# Fitting a minibinder to a tetracycline repressor-like domain

The target is a tetracyclin repressor-like C-terminal domain-containing protein. Its largely helical site mixes greasy side chains with arginines, histidines and amides, so the 89-residue binder has to cover nonpolar surface without stranding polar groups. All structures and outcomes here are computed, with no affinity measured.

Target sequence: MRDDLVTVLEFMRRRGLAKRHSALLRSVITQMHAHKELWRAYDENVIAARRATLRAVLRRGRESGEIRADVDLELLADLFTGPMLARAMLHEWKELPDGLAERIVDTVLEGVSPRR

Starting binder: MIKEIKELIELLKKKKEETKNPYEKQDISFAIFYLQYLEFIYSKSDGGGDVDFDKDASIAIILAILEILDDDPDVVEILKKLLKMVRRR

Modelled complex:
């Protein structure tokens, strides 16, 4: 579970470091409200695919007992991806240091793992 | 131009189904989205009004795709063809 979550978030971090990709994505996000077709294409090809991957990983973790059974997995997926997106929107993507993916995953999992 | 864009989208959908590498799948997904954004830009300029074809945006899109899919020669060849077509406009 942990390694799969780190893999997804590390991909997001590396794409955020790609200068042209980051600039284009920021521009598209600011225009999506005016262009429903563009938003649908982004949702279908980018958001939905990543979300499905996260959902599958988190379901396995809840079935294995690594995540508490009462945790809302959709909220949890938002908690994993939110810090990367916030930095993209509020800070330039170059504020994505090595190890950020691991720190996000470890922080969030500590909050939803069974207590000892 | 539209035909080349659609051809590349079909090629990428096939490559996405063939790979098991999650990094490659996500890169292909971004590329497909960016090509659909290029279609969107082209369709807006095709409306016949005062809106001109946005050449700079189109170049930026093609270069962004090249930045993330730069090691696939079949894909790179088509992207270079598209880039030449955009630059001639």
């Amino acid at each position: 579970m942990r390694d799969d979550l780190v893999t997804v978030l590390e991909f997001m971090r590396r794409r955020g470091l790609a200068k042209r990709h980051s600039a284009l994505l920021r521009s598209v996000i600011t225009q999506m409200h005016a262009h429903k077709e563009l938003w649908r294409a982004y949702d279908e090809n980018v958001i939905a695919a990543r979300r499905a991957t996260l959902r599958a990983v988190l379901r396995r973790g809840r079935e294995s007992g690594e995540i508490r059974a009462d945790v809302d997995l959709e909220l949890l997926a938002d908690l994993f991806t939110g810090p990367m997106l916030a930095r993209a929107m509020l800070h330039e993507w170059k504020e994505l240091p090595d190890g950020l993916a691991e720190r996000i995953v470890d922080t969030v999992l500590e909050g939803v793992s069974p207590r000892r | 131009m539209i035909k080349e864009i659609k051809e590349l989208i079909e090629l990428l959908k096939k490559k996405k189904e063939e790979t098991k590498n999650p990094y490659e799948k996500q890169d292909i997904s971004f590329a497909i989205f960016y090509l659909q954004y290029l279609e969107f830009i082209y369709s807006k300029s095709d409306g016949g009004g005062d809106v001109d074809f946005d050449k700079d945006a189109s170049i930026a899109i093609i270069l962004a795709i090249l930045e993330i899919l730069d090691d696939d020669p079949d894909v790179v060849e088509i992207l270079k063809k598209l880039l030449k077509m955009v630059r001639r406009r």

Residues belong to the binder unless marked as the target's. Each round alters the working design, the best so far.

## Round 1: Y to F at position 23, E to R at position 67

Y23, in helix 2, rests on target T7, F11 and R14. E67, in helix 3, touches target A18 and R20 and hydrogen-bonds to the backbone of target K19, R20 and H21. Would this variant be a stronger or weaker candidate?

Result: Weaker, the prediction says, and no reliable pose emerges. Arginine cannot accept hydrogen bonds as glutamate does and may repel target R20, though the two changes are not separated.

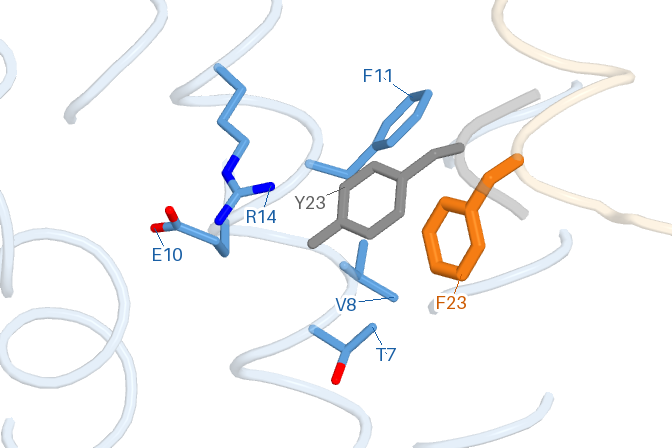
Y to F at position 23 near target T7, F11 and R14, with the old side chain gray, the new orange and target residues blue. Here and below, any dashes link polar atoms that lie close in one sampled model; some don't hold up in repeat predictions, and the text doesn't count them.

## Round 2: F to Y at position 40, L to F at position 63

F40, in helix 2, lies against target H35, while L63, in helix 3, grazes target R20. Do these changes improve complementarity?

Result: No, predicted binding worsens. The placement is uncertain, so contacts cannot show whether the added hydroxyl or the bulkier ring is responsible.

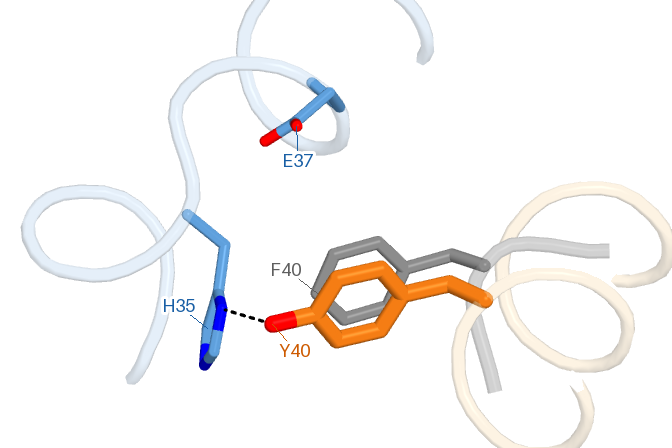
F to Y at position 40 near target H35 and E37.

## Round 3: D to S at position 27, E to A at position 67

D27, in helix 2, touches target F11 and forms a salt bridge with target R15. E67 binds the backbone around target R20. Would these changes compromise the hold?

Result: Yes, they likely would, and the model finds no dependable arrangement. Removing both carboxylates plausibly costs anchors on this positively charged stretch.

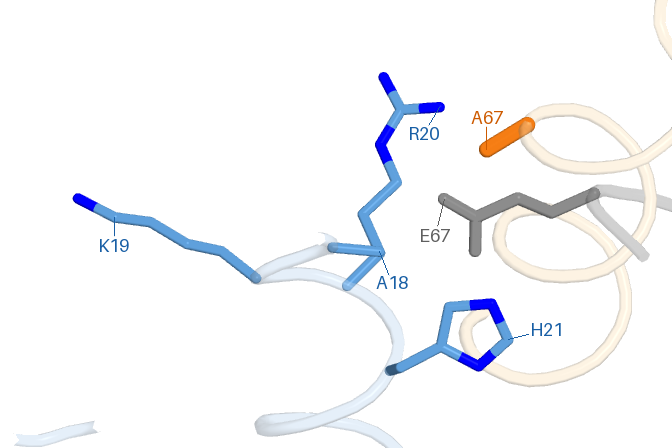
E to A at position 67 near target A18, K19, R20 and H21.

## Round 4: A to E at position 60, I to L at position 68

In helix 3, A60 has no lasting target contact and I68 leans on target R15. Does this pair loosen the binder's grip?

Result: No, the predicted grip becomes firmer. E60 forms a salt bridge with target R20, and L68 reaches target H21 as well as R15. Charge pairing, closer packing or both could explain the gain. Both changes join the working design.

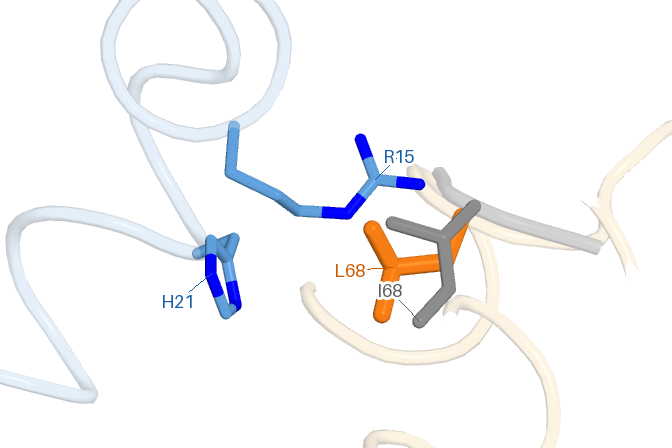
I to L at position 68 near target R15 and H21.

## Round 5: S to E at position 29, Q to E at position 36, F to M at position 40, L to Y at position 68

S29 skims target N45, while Q36 hydrogen-bonds to it and touches target A41. F40 covers target H35, E37 and L38, and L68 meets target R15 and H21. Is a stronger or weaker candidate expected?

Result: Far weaker, it seems, with no trustworthy pose. A new negative charge near target E37 is one possible cause among several.

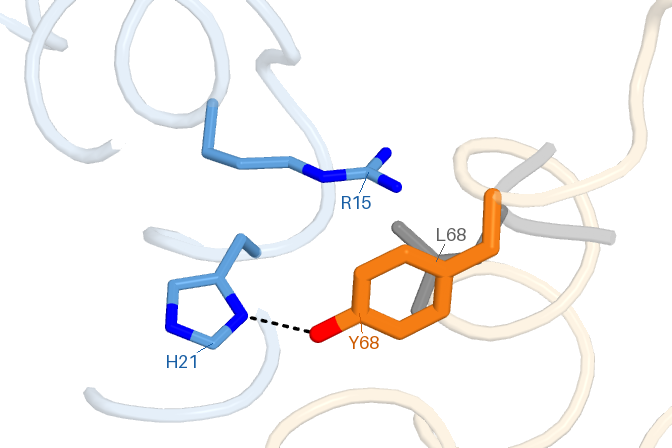
L to Y at position 68 near target R15 and H21.

## Round 6: I to N at position 32, F to Y at position 33, E to W at position 60, E to M at position 67

I32 touches target N45, and F33 nestles among target V28, M32, A41, Y42 and N45. Both glutamates engage target R20. Do the surfaces fit better after these changes?

Result: No, predicted binding is much worse and the docking uncertain. Losing both acids may hurt, as may adding a hydroxyl to a mostly greasy patch.

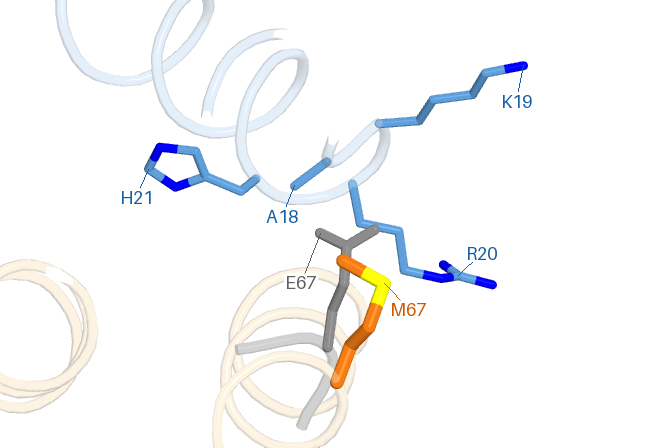
E to M at position 67 near target A18 to H21, with the variant laid onto the earlier pose.

## Round 7: Y to F at position 23, Q to M at position 26, F to P at position 30, F to V at position 40

Y23, Q26 and F30 all contact target F11, with F30 also reaching target H21 and V46. F40 covers target H35, E37 and L38. Is the hold likely to suffer?

Result: Yes, the predicted hold weakens greatly, leaving no credible pose. Proline is a suspect because it breaks helical hydrogen bonding, but it is not tested alone.

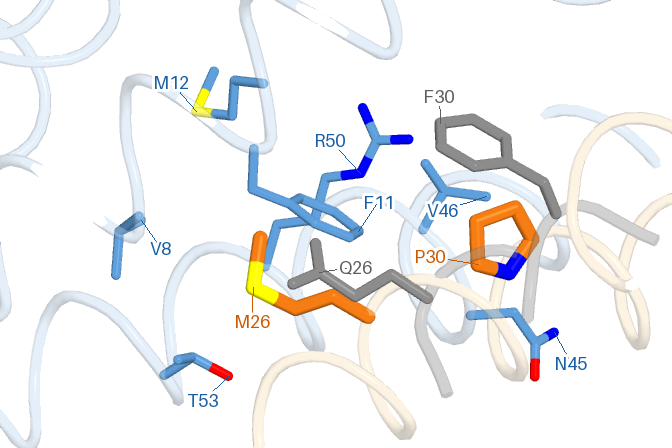
F to P at position 30 and Q to M at position 26 near target F11, V46 and R50.

## Round 8: A to T at position 31, F to V at position 40

A31, in helix 2, makes no consistent target contact. F40 sits by the target's H35 loop. Do these changes reduce how well the binder holds on?

Result: Yes, the computed hold drops sharply and no clear pose remains. Threonine might disturb the binder's own packing, but contacts offer no explanation.

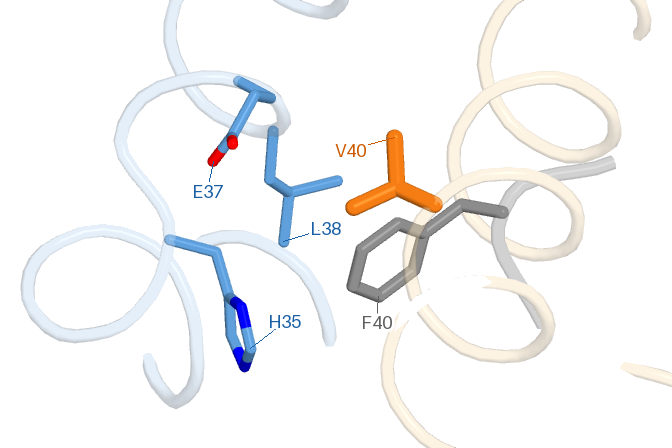
F to V at position 40 near target H35, E37 and L38.

## Round 9: Q to I at position 26, A to Y at position 64

Q26 lies on target F11, and A64, in helix 3, sits against target R20 and L24. Would this candidate be stronger or weaker?

Result: Weaker in the model, which cannot place it reliably. Tyrosine may be too large for the space alanine occupies, though isoleucine could contribute.

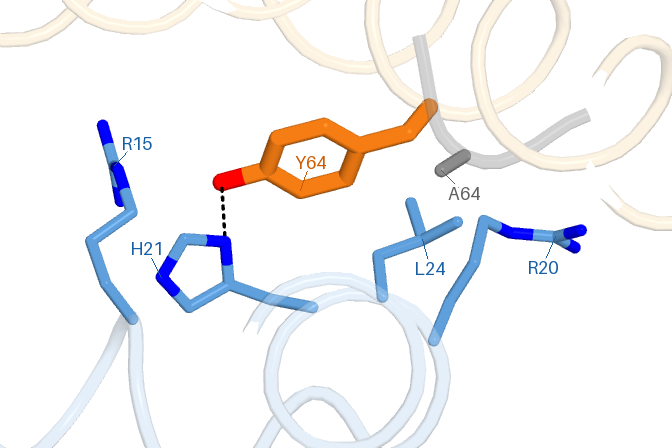
A to Y at position 64 near target R20, H21 and L24.

## Round 10: Y to S at position 23, E to D at position 60

Y23 contacts target F11 and R14, and E60 pairs with target R20. Do these shorter side chains improve complementarity?

Result: No, predicted binding is about the same. S23 loses steady contact, while D60 keeps the salt bridge. Elsewhere, E67 gains a salt bridge to target R20 and Y34 loses its hydrogen bond to the target H21 backbone. Gains and losses may cancel, and the working design stands.

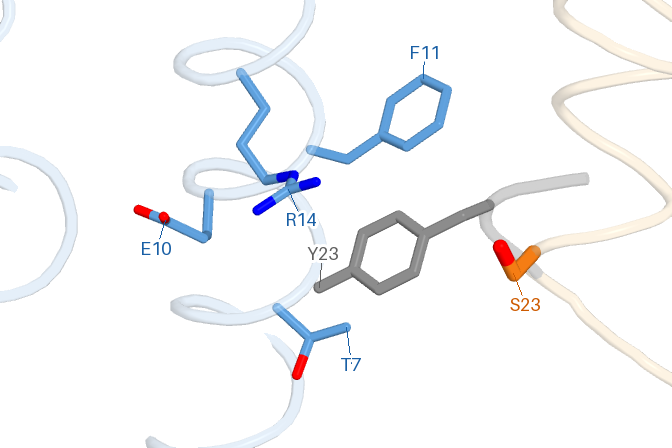
Y to S at position 23 near target T7, F11 and R14.

## Round 11: Q to D at position 26, S to N at position 29, F to Y at position 33, Y to F at position 34

Q26 touches target F11, S29 brushes target N45, and F33 fills the patch around target V28 and Y42. Y34 rests on target L24 and hydrogen-bonds to target H21. Would this set compromise the hold?

Result: Yes, severely by prediction, with no convincing pose. Phenylalanine cannot make Y34's side-chain hydrogen bonds, which may be part of the cause.

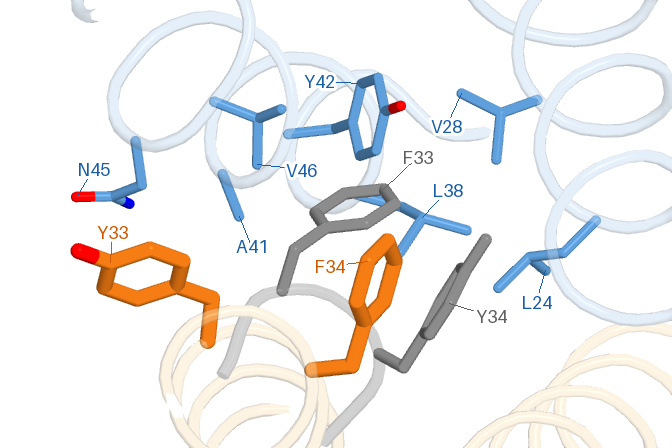
F to Y at position 33 and Y to F at position 34 near target L24, V28 and Y42.

## Round 12: I to T at position 61

I61, in helix 3, presses on target L24. Does threonine lessen the binder's grip?

Result: No, the modelled grip becomes firmer. T61 still touches target L24, and Y37 now packs against target Q31. The smaller side chain may let the helices settle closer. It is carried forward.

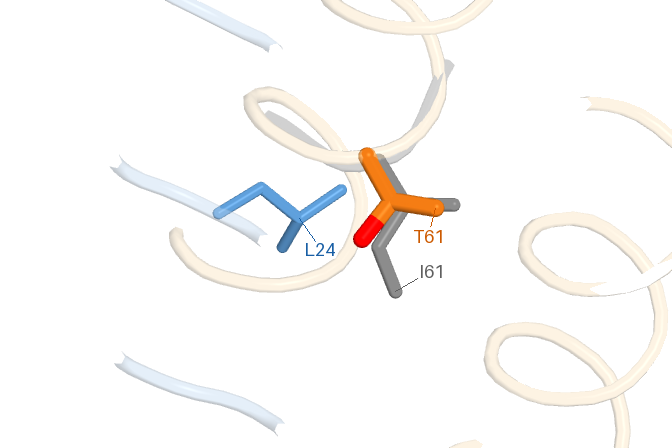
I to T at position 61 near target L24.

## Round 13: S to G at position 29, F to L at position 33, Q to V at position 36, F to V at position 40

Along helix 2, S29 grazes target N45 and Q36 hydrogen-bonds to it. F33 contacts target V28, M32, A41, Y42 and N45, and F40 meets target H35 and L38. Would trimming them give a stronger or weaker candidate?

Result: Stronger, the prediction suggests. G29 makes only light contact, but L33, V36 and V40 all reach target L38. K16 gains hydrogen bonds to target N45, and Y34 reaches target V28. Compact side chains may seat the helix better, though none earns individual credit. The whole set is kept, including V40, which evidently does not explain rounds 7 and 8 by itself.

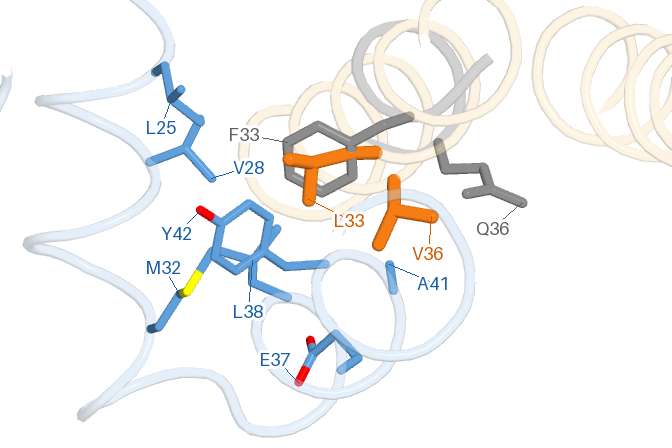
F to L at position 33 and Q to V at position 36 near target V28, L38 and A41.

## Round 14: Y to F at position 23, F to S at position 30, V to F at position 36, A to I at position 64

Y23 covers target T7, V8 and F11, and F30 covers target H21, L25 and V46. V36 meets target E37, L38 and A41, while A64 touches target R20. Does complementarity improve?

Result: No, computed binding worsens. F23 loses target V8, F36 keeps valine's partners and I64 adds target H21. S30 only skims the surface, so lost ring packing is a plausible cause.

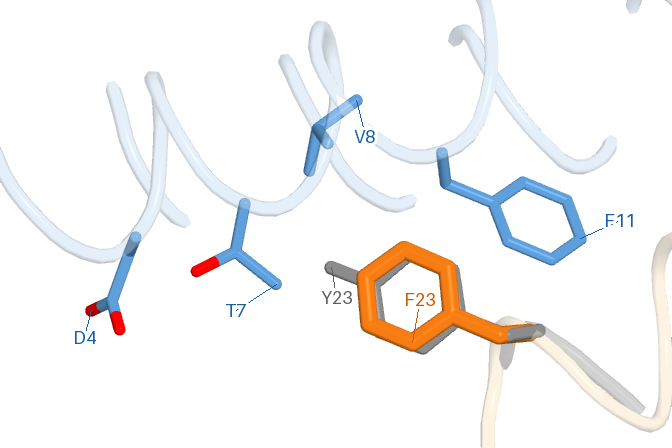
Y to F at position 23 near target T7, V8 and F11.

## Round 15: F to R at position 30, Y to W at position 37

F30 lies on target H21, L25 and V46. Y37 spans target L24, V28 and L38 and hydrogen-bonds to target Q31. Would these changes undermine the hold?

Result: Yes, the predicted hold weakens. R30 makes only glancing contact, and W37 adds target S27 but loses the hydrogen bond. Either loss could matter, and a charge seems ill suited to this greasy patch.

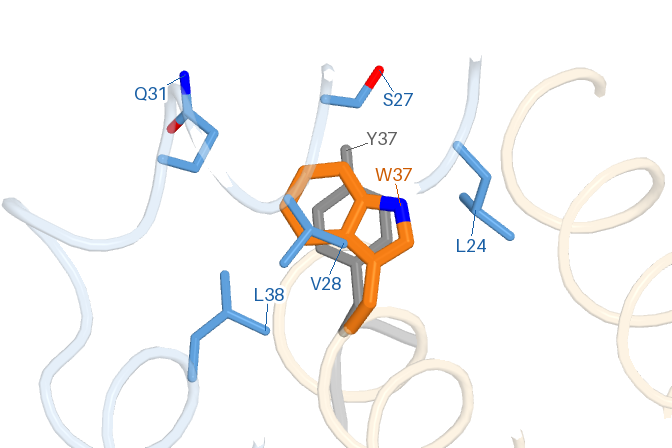
Y to W at position 37 near target L24, V28 and Q31.

## Round 16: K to M at position 16, Y to F at position 23

K16, in helix 1, hydrogen-bonds to target N45. Y23 rests on target T7, V8 and F11. Do these changes reduce the hold?

Result: No, it is predicted to tighten. M16 packs against target N45, and F23 keeps tyrosine's partners. Less polar side chains may be cheaper to bury here. Both are kept, and phenylalanine alone seems unlikely to explain the earlier losses.

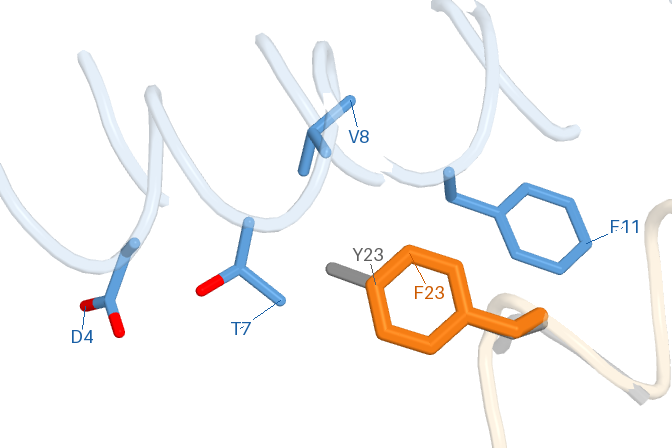
Y to F at position 23 beside target D4, T7, V8 and F11.

## Round 17: A to V at position 64

A64 sits against target R20. Would valine make a stronger or weaker candidate?

Result: Far weaker, by prediction. The pose shifts, V64 has no stable contact, and F23 leaves target T7 and V8 for R15. Extra bulk probably disrupts the close fit, consistent with the tyrosine and isoleucine variants.

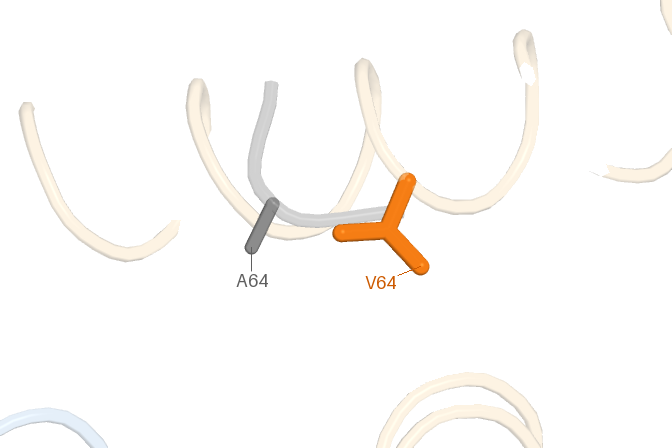
A to V at position 64, with the old binder laid onto the new pose and no target residue close enough to draw.

## Round 18: Q to A at position 26, V to I at position 40, K to H at position 44, L to A at position 68

Q26 contacts target F11 and R50, and V40 meets target H35, E37 and L38. K44 hydrogen-bonds to target Q31 and touches H35, while L68 leans on target R15. Does the fit improve?

Result: No, predicted binding is much worse. I40 keeps valine's partners, but A26 loses target R50, H44 loses target Q31 and A68 loses steady contact. Y34 and Y37 also give up hydrogen bonds. These losses probably add up.

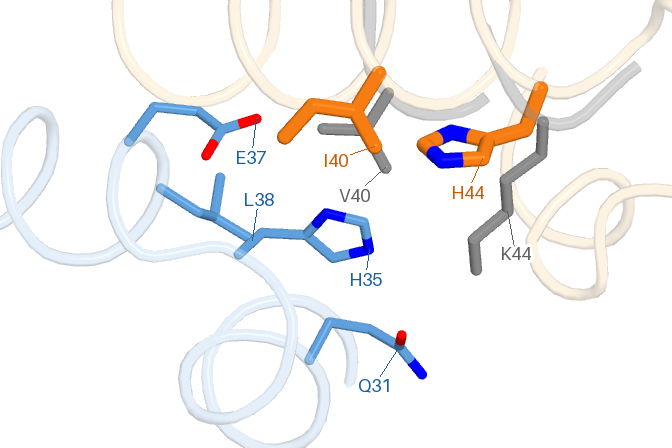
V to I at position 40 and K to H at position 44 near target Q31, H35, E37 and L38.

## The resulting design

The best design comes from round 16 and also carries the changes from rounds 4, 12 and 13. Its predicted binding is far better than the start's, with a confidently modelled interface.

Final binder: MIKEIKELIELLKKKMEETKNPFEKQDIGFAILYLVYLEVIYSKSDGGGDVDFDKDASIETILAILELLDDDPDVVEILKKLLKMVRRR

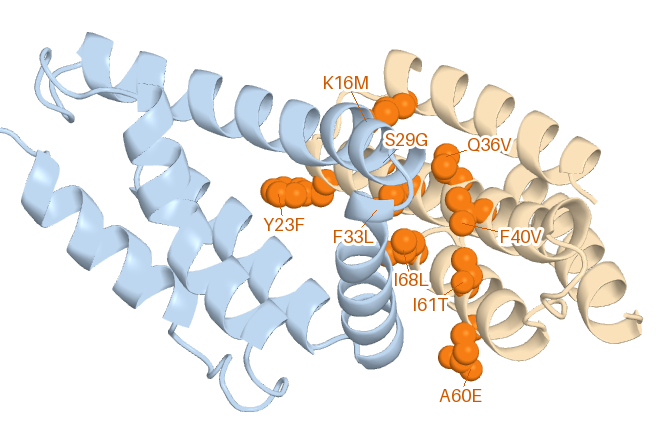
The final complex, with the target pale blue, the binder pale orange and side chains that differ from the start as orange spheres.

## What this target wants

The predictions favor a largely nonpolar helix 2, with F30 on target L25 and V46 and compact L33, V36 and V40 around target L38 and A41. F23 suits the target F11 patch, though a ring there seems dispensable, and M16 suits target N45. Y34 and Y37 combine packing with hydrogen bonds to target H21 and Q31, the latter shared with K44.

They also favor acids facing the target's arginines: D27 at target R15, and E60 and E67 at target R20. Helix 3 does best with small T61 and A64, plus L68 against target R15.

The clearest thing to avoid is bulk at position 64. Replacing F30 or E67, adding a hydroxyl at position 33 and shortening side chains that reach polar partners also accompany predicted losses, though always alongside other changes.